# Designing a minibinder for a Nostoc response regulator

This site on a Nostoc response regulator poses a mixed chemical problem. A β-strand edge, whose backbone needs hydrogen-bond partners, runs beside a helix rich in nonpolar side chains, with acidic residues nearby. The 93-residue binder meets them with strands and helices of its own. No binder here has been made or assayed; structures and binding effects alike are computed.

Target sequence, possibly a single domain: MVVKKGVTQDSTNKLILVCDDVADNCFFFQTLLEIEGYEVEIVESGAAALVFLESKIPDLLLLNMMMPGMDGYEVARRIQNNPILQIQTQKC

Starting binder: NPVGAEIKPYKAGDSLYVIVIGFPASYIEGNPEFRKFIRRMKRRLKREGLKNRRLARRLMRRLRRKFPEIYDVYASLVKAALELKEELEKAAQ

In silico complex, binder last:
């Protein structure tokens, strides 16, 4: 079964996840990146970013440092310390 | 630098780069004309198709002319993030 065929068949297009709690920032980054040909997904909190990563691994996570609650440094720390994410990225 | 935050790459396994960006929200919150322009631009792109790159590019050129300082902050961050990702991919080959 090719799970990526219907959703990520264009995985040669680079997928960027943008994480910022300010919707106007997300729109601005998304628009700039999409002009360059990237596929962009948006999450508006660090917790939402971690949930997203459980189901889909982007090529780049663009992460705002200044977020209420879980800031960008805490998100990055949790990603680096998450053995499930490390297992998923080393499937090859 | 006006953003005040370093760009730090993090690599999760072989596939994911994480780039942390900081900038003060005051660039947006302190400029009601910019917020009005962004809202109008969002409505137009939503109406005409969110993936219309030609329209998005045209509207971004207008945004750059009207708000060059704000545009340059965001554009420089995007450019720096993409360049750093490319350099990390080359170093990992």
């Amino acid at each position: 079964m090719v799970v990526k065929k219907g959703v990520t068949q264009d995985s040669t297009n680079k997928l960027i996840l943008v994480c910022d709690d300010v919707a106007d920032n997300c729109f601005f980054f998304q628009t700039l990146l999409e002009i360059e040909g990237y596929e962009v997904e948006i999450v508006e909190s660090g917790a939402a970013a971690l949930v997203f990563l459980e189901s889909k691994i982007p090529d780049l996570l663009l992460l705002n440092m200044m977020m209420p609650g879980m800031d960008g440094y805490e998100v990055a720390r949790r990603i680096q310390n998450n053995p499930i994410l490390q297992i998923q990225t080393q499937k090859c | 630098n006006p953003v005040g935050a370093e760009i730090k790459p993090y690599k999760a396994g072989d596939s994911l780069y994480v780039i942390v960006i900081g900038f003060p929200a005051s660039y947006i919150e302190g400029n009601p004309e910019f917020r009005k322009f962004i809202r109008r631009m969002k409505r137009r792109l939503k109406r005409e198709g969110l993936k219309n790159r030609r329209l998005a590019r045209r509207l971004m050129r207008r945004l750059r002319r009207k708000f060059p300082e704000i545009y340059d902050v965001y554009a420089s961050l995007v450019k720096a993030a993409l360049e750093l990702k490319e350099e990390l991919e080359k170093a990992a080959q």

Each trial modifies the incumbent, the best design so far, which stays in place unless a replacement is stated.

## The binder's helices and central strand

Trial 1. After A12G, L82M and K85A, the binder is predicted to hold the target about as tightly as the incumbent does. Binder Met82 keeps target Tyr38 and trades target Leu33 for Lys14 and Leu60, while Ala85 only grazes target Asp59. Gly12 makes no lasting contact. The pose shifts, and gains and losses may cancel.

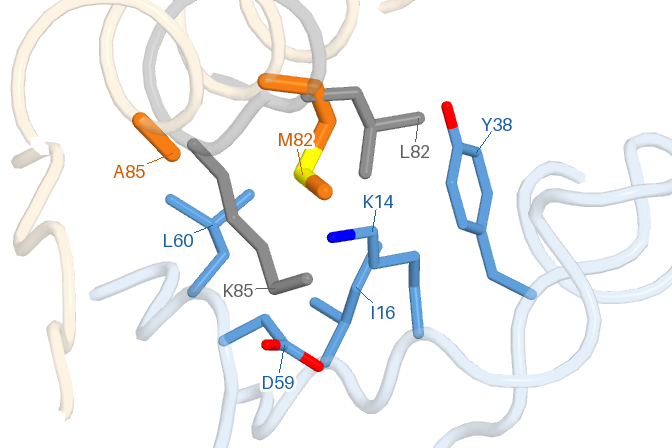
L82M and K85A near target Tyr38, Asp59 and Leu60, with the old binder overlaid on the new pose (old side chains gray, new orange, target blue). The close-ups each come from a single predicted structure, whose polar contacts are dashed; only those that persist from model to model count as bonds in the text.

Trial 2. The R57V, A81I variant is expected to bind on par with the incumbent. Binder Val57 still rests on target Ile35 but cannot hydrogen-bond to its backbone as arginine does. Binder Arg53 takes over that bond, and the larger Ile81 reaches target Leu62, either of which may compensate.

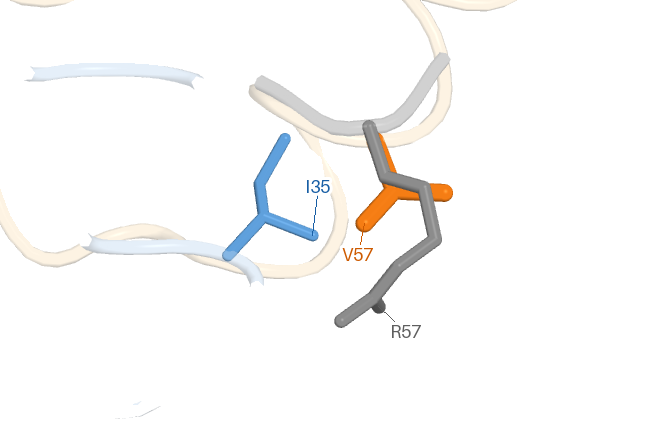
R57V beside target Ile35.

Trial 3. The I19F, L45M variant is predicted to gain affinity, and it becomes the incumbent. Binder Phe19 keeps isoleucine's strand pairing and its packing on target Leu60 and Leu62, while Met45, like leucine, lies against target Phe27. Elsewhere, binder Val18 reaches target Ile79, and binder Glu89 forms a salt bridge with target Lys14. The changed residues keep their partners, so their contacts do not explain the gain.

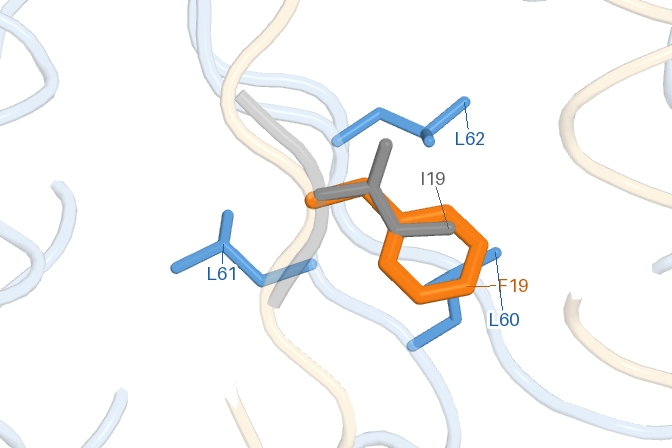
I19F beside target Leu60, Leu61 and Leu62.

Trial 4. Against the incumbent, the L50F, A75L variant wins on predicted affinity and replaces it. Binder residue 50 goes from brushing target Glu34 to packing on target Phe27, and residue 75 from brushing target Leu32 to packing on target Glu36. The larger side chains plausibly bury more surface, but the pose also shifts, and neither change can be credited alone.

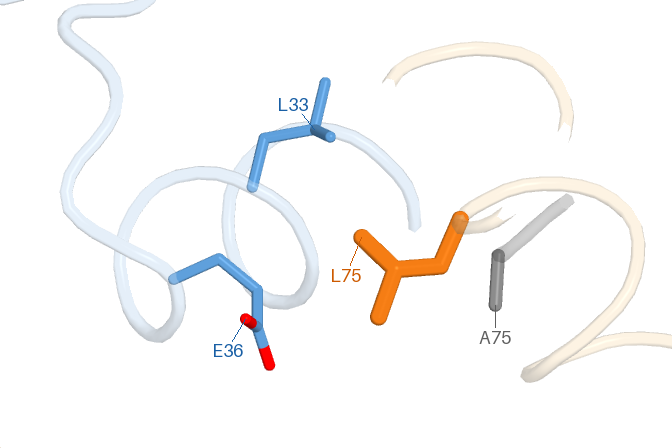
A75L near target Leu33 and Glu36, with the old binder overlaid on the new pose.

## The hairpin and the strand edge

Trial 5. After Y10N, A12M and K42F, the modelled binder holds on far more loosely than the incumbent. Binder Tyr10 covers target Ile79 and Gln80, whereas the small, polar Asn10 finds no stable partner. Met12 only skims target Gln86, and Phe42 keeps target Phe27 but forfeits lysine's salt bridge to target Asp24. Lost packing and lost charge pairing are both possible causes.

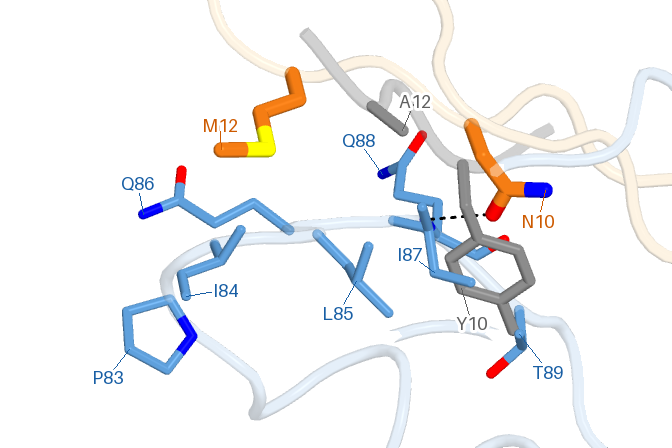
Y10N and A12M beside the target stretch from Pro83 to Thr89.

Trial 6. Binding of the A12I, P24Q variant is expected to match the incumbent's. Binder Ile12 and Gln24 turn glancing contacts into packing on target Ile57 and Met66, respectively. These loop contacts apparently add little.

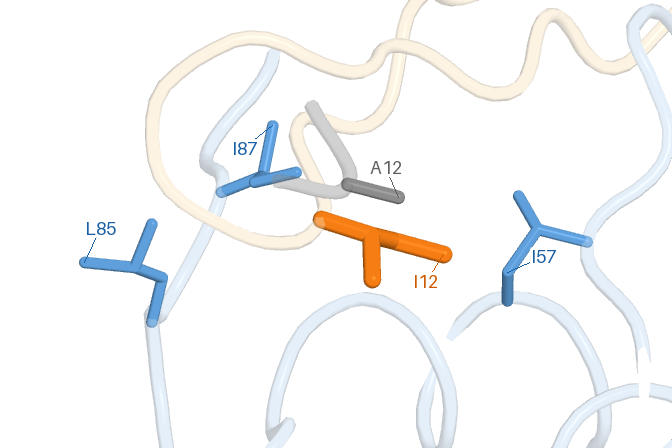
A12I near target Ile57, Leu85 and Ile87.

Trial 7. The F19I, A92Q variant is computed to keep the incumbent's affinity. In the current pose, binder Phe19 pairs through its backbone with target Leu61. Ile19, a β-branched residue suited to strands, adds pairing with target Asp59 and packing on target Leu60. Gln92 scarcely reaches the target, and binder Leu82 loses target Asp59, perhaps offsetting the added contacts.

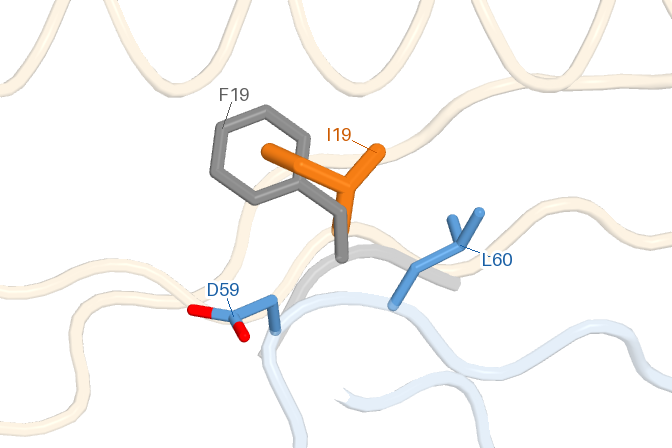
F19I beside target Asp59 and Leu60.

Trial 8. The L16N, F19I, Y74F variant beats the incumbent on predicted affinity and takes its place. Binder Ile19 makes the contacts seen in trial 7, Asn16 gives up leucine's packing on target Ile57, and Phe74 stays on target Phe29 without tyrosine's hydroxyl. Since F19I is part of a tie in trial 7, the other changes may matter more, though the contacts do not show how.

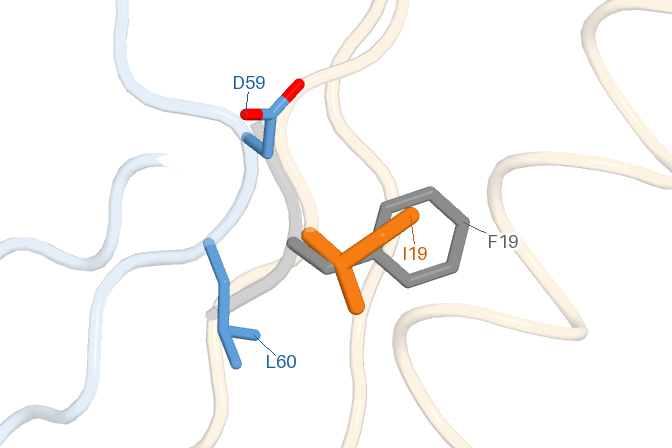
F19I, made with L16N and Y74F, beside target Asp59 and Leu60.

## The acidic rim

Trial 9. After P24A and K79R, the predicted hold on the target is about as tight as the incumbent's. Binder Arg79 forms a salt bridge with target Glu36, which lysine hardly reaches, and Ala24 loses proline's faint contact with target Met66. Charge pairs at a rim compete with water, which may explain the lack of benefit.

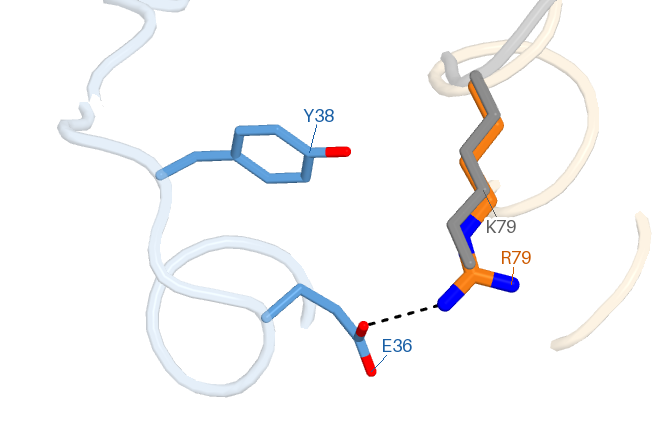
K79R near target Glu36 and Tyr38.

Trial 10. The E29R, K42H variant is expected to bind much as the incumbent does. Binder Glu29 hydrogen-bonds to target Asn25 but sits near the like charge of target Asp20; Arg29 instead bonds to the backbone of target Met66. Binder His42 keeps target Phe27, adds target Ala23 and replaces the salt bridge to target Asp24 with a hydrogen bond. Binder Arg39 now bridges to that aspartate, so the polar contacts seem largely rearranged.

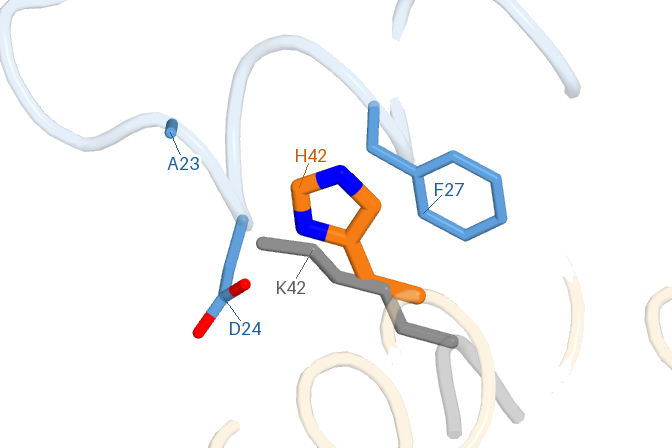
K42H beside target Ala23, Asp24 and Phe27.

## The paired strands and the aromatic helix face

Trial 11. The I19E, I21F, F23N variant is predicted to lose a great deal of affinity. Binder Glu19 drops its backbone bond to target Asp59, and Phe21 leaves target Leu60. Asn23 bonds to the backbone of target Met65 but abandons phenylalanine's packing on target Phe29 and Leu62 through Asn64. Charged and polar groups probably suit this nonpolar seam poorly, though the changes' separate effects are unknown.

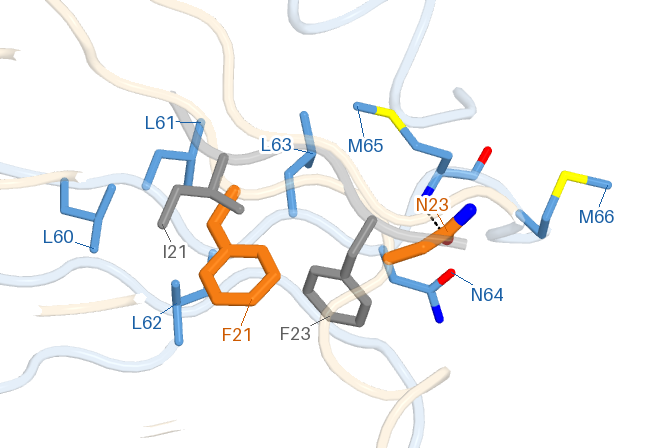
F23N and I21F along the target stretch from Leu60 to Met66.

Trial 12. Against the incumbent, the E29Q, V73D, F74Y variant ties on computed affinity. Binder Gln29 keeps the hydrogen bond to target Asn25 without the charge repulsion, and residue 73 stays clear of the target. Tyr74 packs on target Phe29 as phenylalanine does, suggesting that either ring serves and weakening the case for Y74F in trial 8.

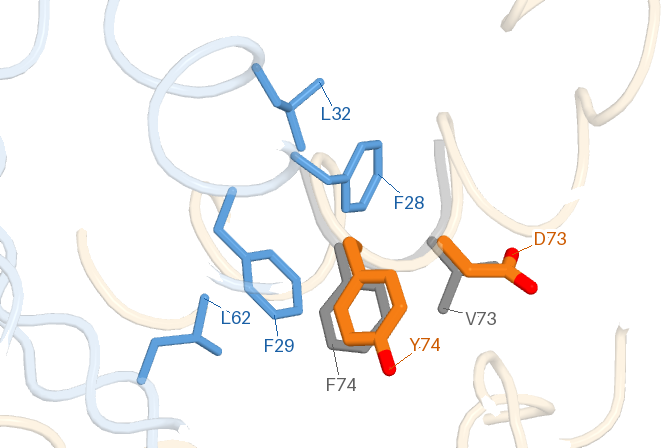
F74Y and V73D, with target Phe28, Phe29, Leu32 and Leu62.

Trial 13. After Y10L and I21N, the binder is expected to hold on more loosely than the incumbent. Binder Leu10 keeps target Ile79 and Gln80, trading target Ile87 for Ala76. Asn21 loses isoleucine's packing on target Leu60 and Leu62 and its pairing with target Leu61 and Leu63, meeting target Met65 instead. The pose shifts, and the disturbed strand pairing is a likely cause.

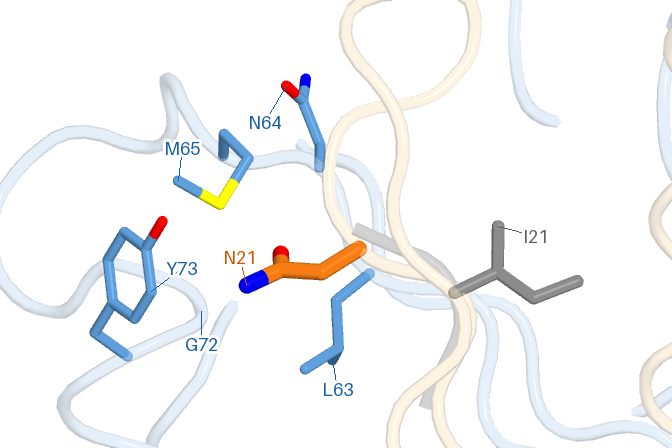
I21N near target Leu63, Asn64 and Met65, with the old binder overlaid on the new pose.

Trial 14. The I19L, F34L, I38R variant is predicted to bind more weakly than the incumbent. Binder Leu19 keeps its backbone pairing but leaves target Leu60, and Leu34 offers target Phe28 a smaller surface than a ring does. Arg38 adds a hydrogen bond to target Asn25 but brings a charge against Phe28, which binder Met60 no longer touches. Poorer nonpolar cover of that ring may be the cost.

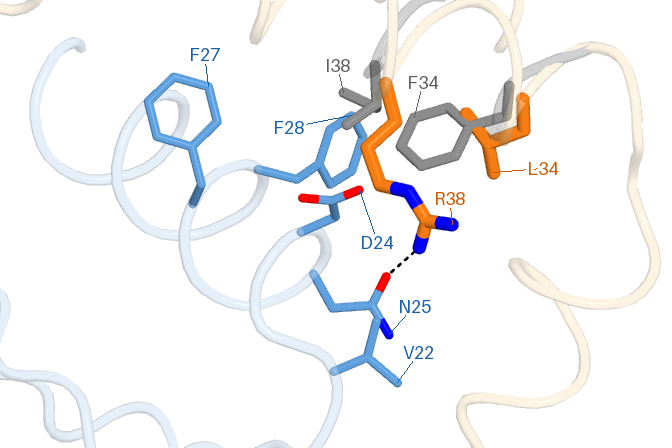
I38R and F34L near target Asp24, Asn25, Phe27 and Phe28.

Trial 15. The I19T, K42L variant is predicted to retain the incumbent's affinity. Binder Thr19 preserves the strand pairing without packing on target Leu60. Leu42 stays on target Phe27 without the salt bridge to target Asp24, while binder Glu86 gains one with target Lys14. Both lost contacts look dispensable, which points toward Y10N in trial 5 and toward the helix changes in trial 14.

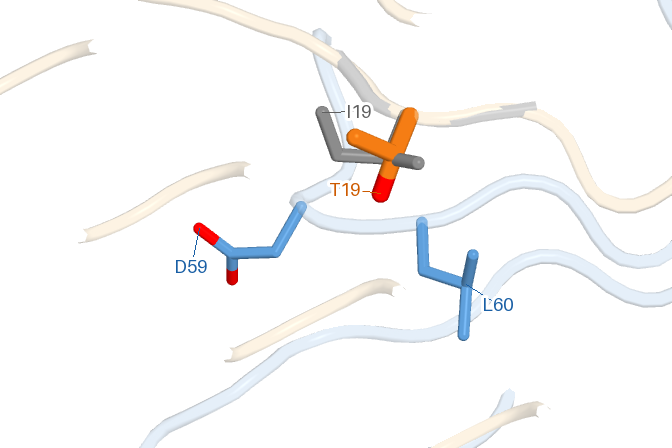
I19T beside target Asp59 and Leu60.

Trial 16. Against the incumbent, the P9K, F23N variant loses on predicted affinity. Binder residue 9 has no lasting target contact in either form. Asn23 again gives up the ring's packing on target Phe29 and Leu62 through Asn64, and the pose shifts. Together with trial 11, this suggests that polar bonds cannot replace the ring, although P9K could affect the binder's own shape.

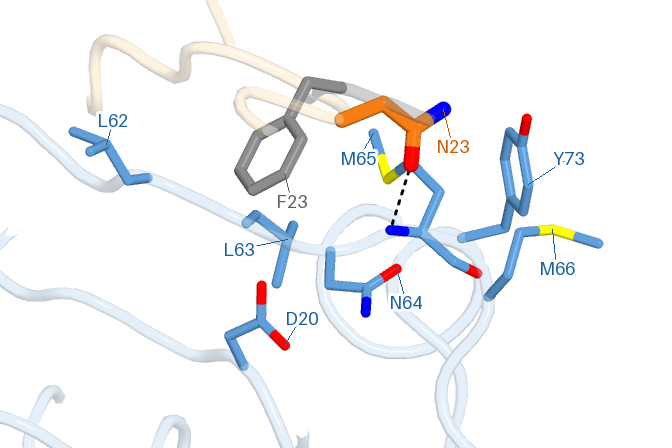
F23N near target Leu62 through Met66.

Trial 17. After I21R, K42E and A56T, the modelled hold is looser than the incumbent's. Binder Arg21 loses isoleucine's strand pairing and lies against target Leu63, Met65 and Ala76 instead of Leu60 and Leu62. Glu42 faces the like charge of target Asp24, while Thr56 settles onto target Ile35. Broken pairing and charge repulsion could each contribute.

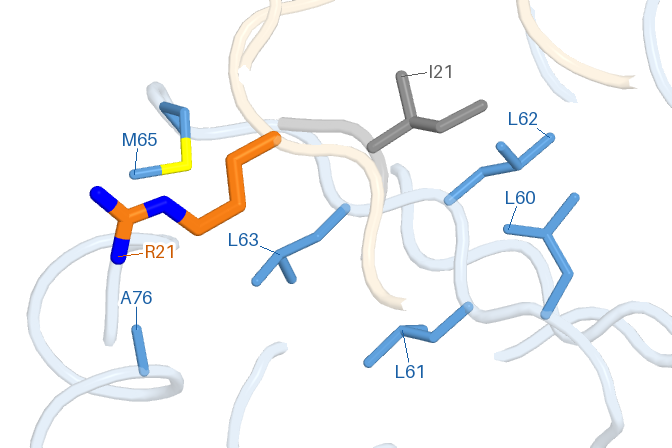
I21R near target Leu60 through Leu63, Met65 and Ala76.

## The whole interface

The best design is the trial 8 variant, which carries L16N, L45M, L50F, Y74F and A75L, with Ile19 restored. Its interface is modelled with confidence, and it is predicted to bind far more strongly than the starting binder.

Final binder: NPVGAEIKPYKAGDSNYVIVIGFPASYIEGNPEFRKFIRRMKRRMKREGFKNRRLARRLMRRLRRKFPEIYDVFLSLVKAALELKEELEKAAQ

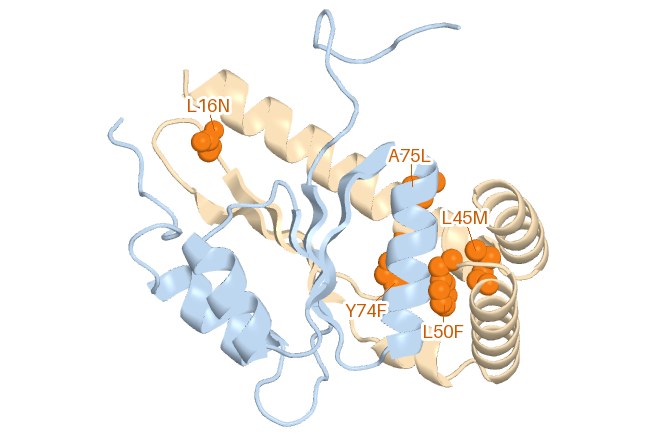
The final complex, with the target pale blue, the binder pale orange and side chains that differ from the start as orange spheres.

The predictions favor a binder strand paired with the target's backbone from Asp59 to Met65, with a nonpolar residue such as isoleucine at binder position 21 and an aromatic ring at 23. Position 19 is more forgiving, accepting isoleucine, phenylalanine or threonine, while position 10 appears to need bulk against target Ile79 and Gln80.

They also favor broad nonpolar cover of the target's helix: binder Met41, Met45 and Phe50 on Phe27; binder Phe34, Ile38 and Met60 on Phe28; a ring at binder position 74 on Phe29; and binder Leu75 against Glu36. Extra salt bridges and loop contacts at the rim bring no clear predicted gain. With the caution that each was tried alongside other changes, the substitutions to avoid are polar or charged residues at binder positions 21 and 23, a small polar residue at 10, arginine at 38, and acids at 19 or 42.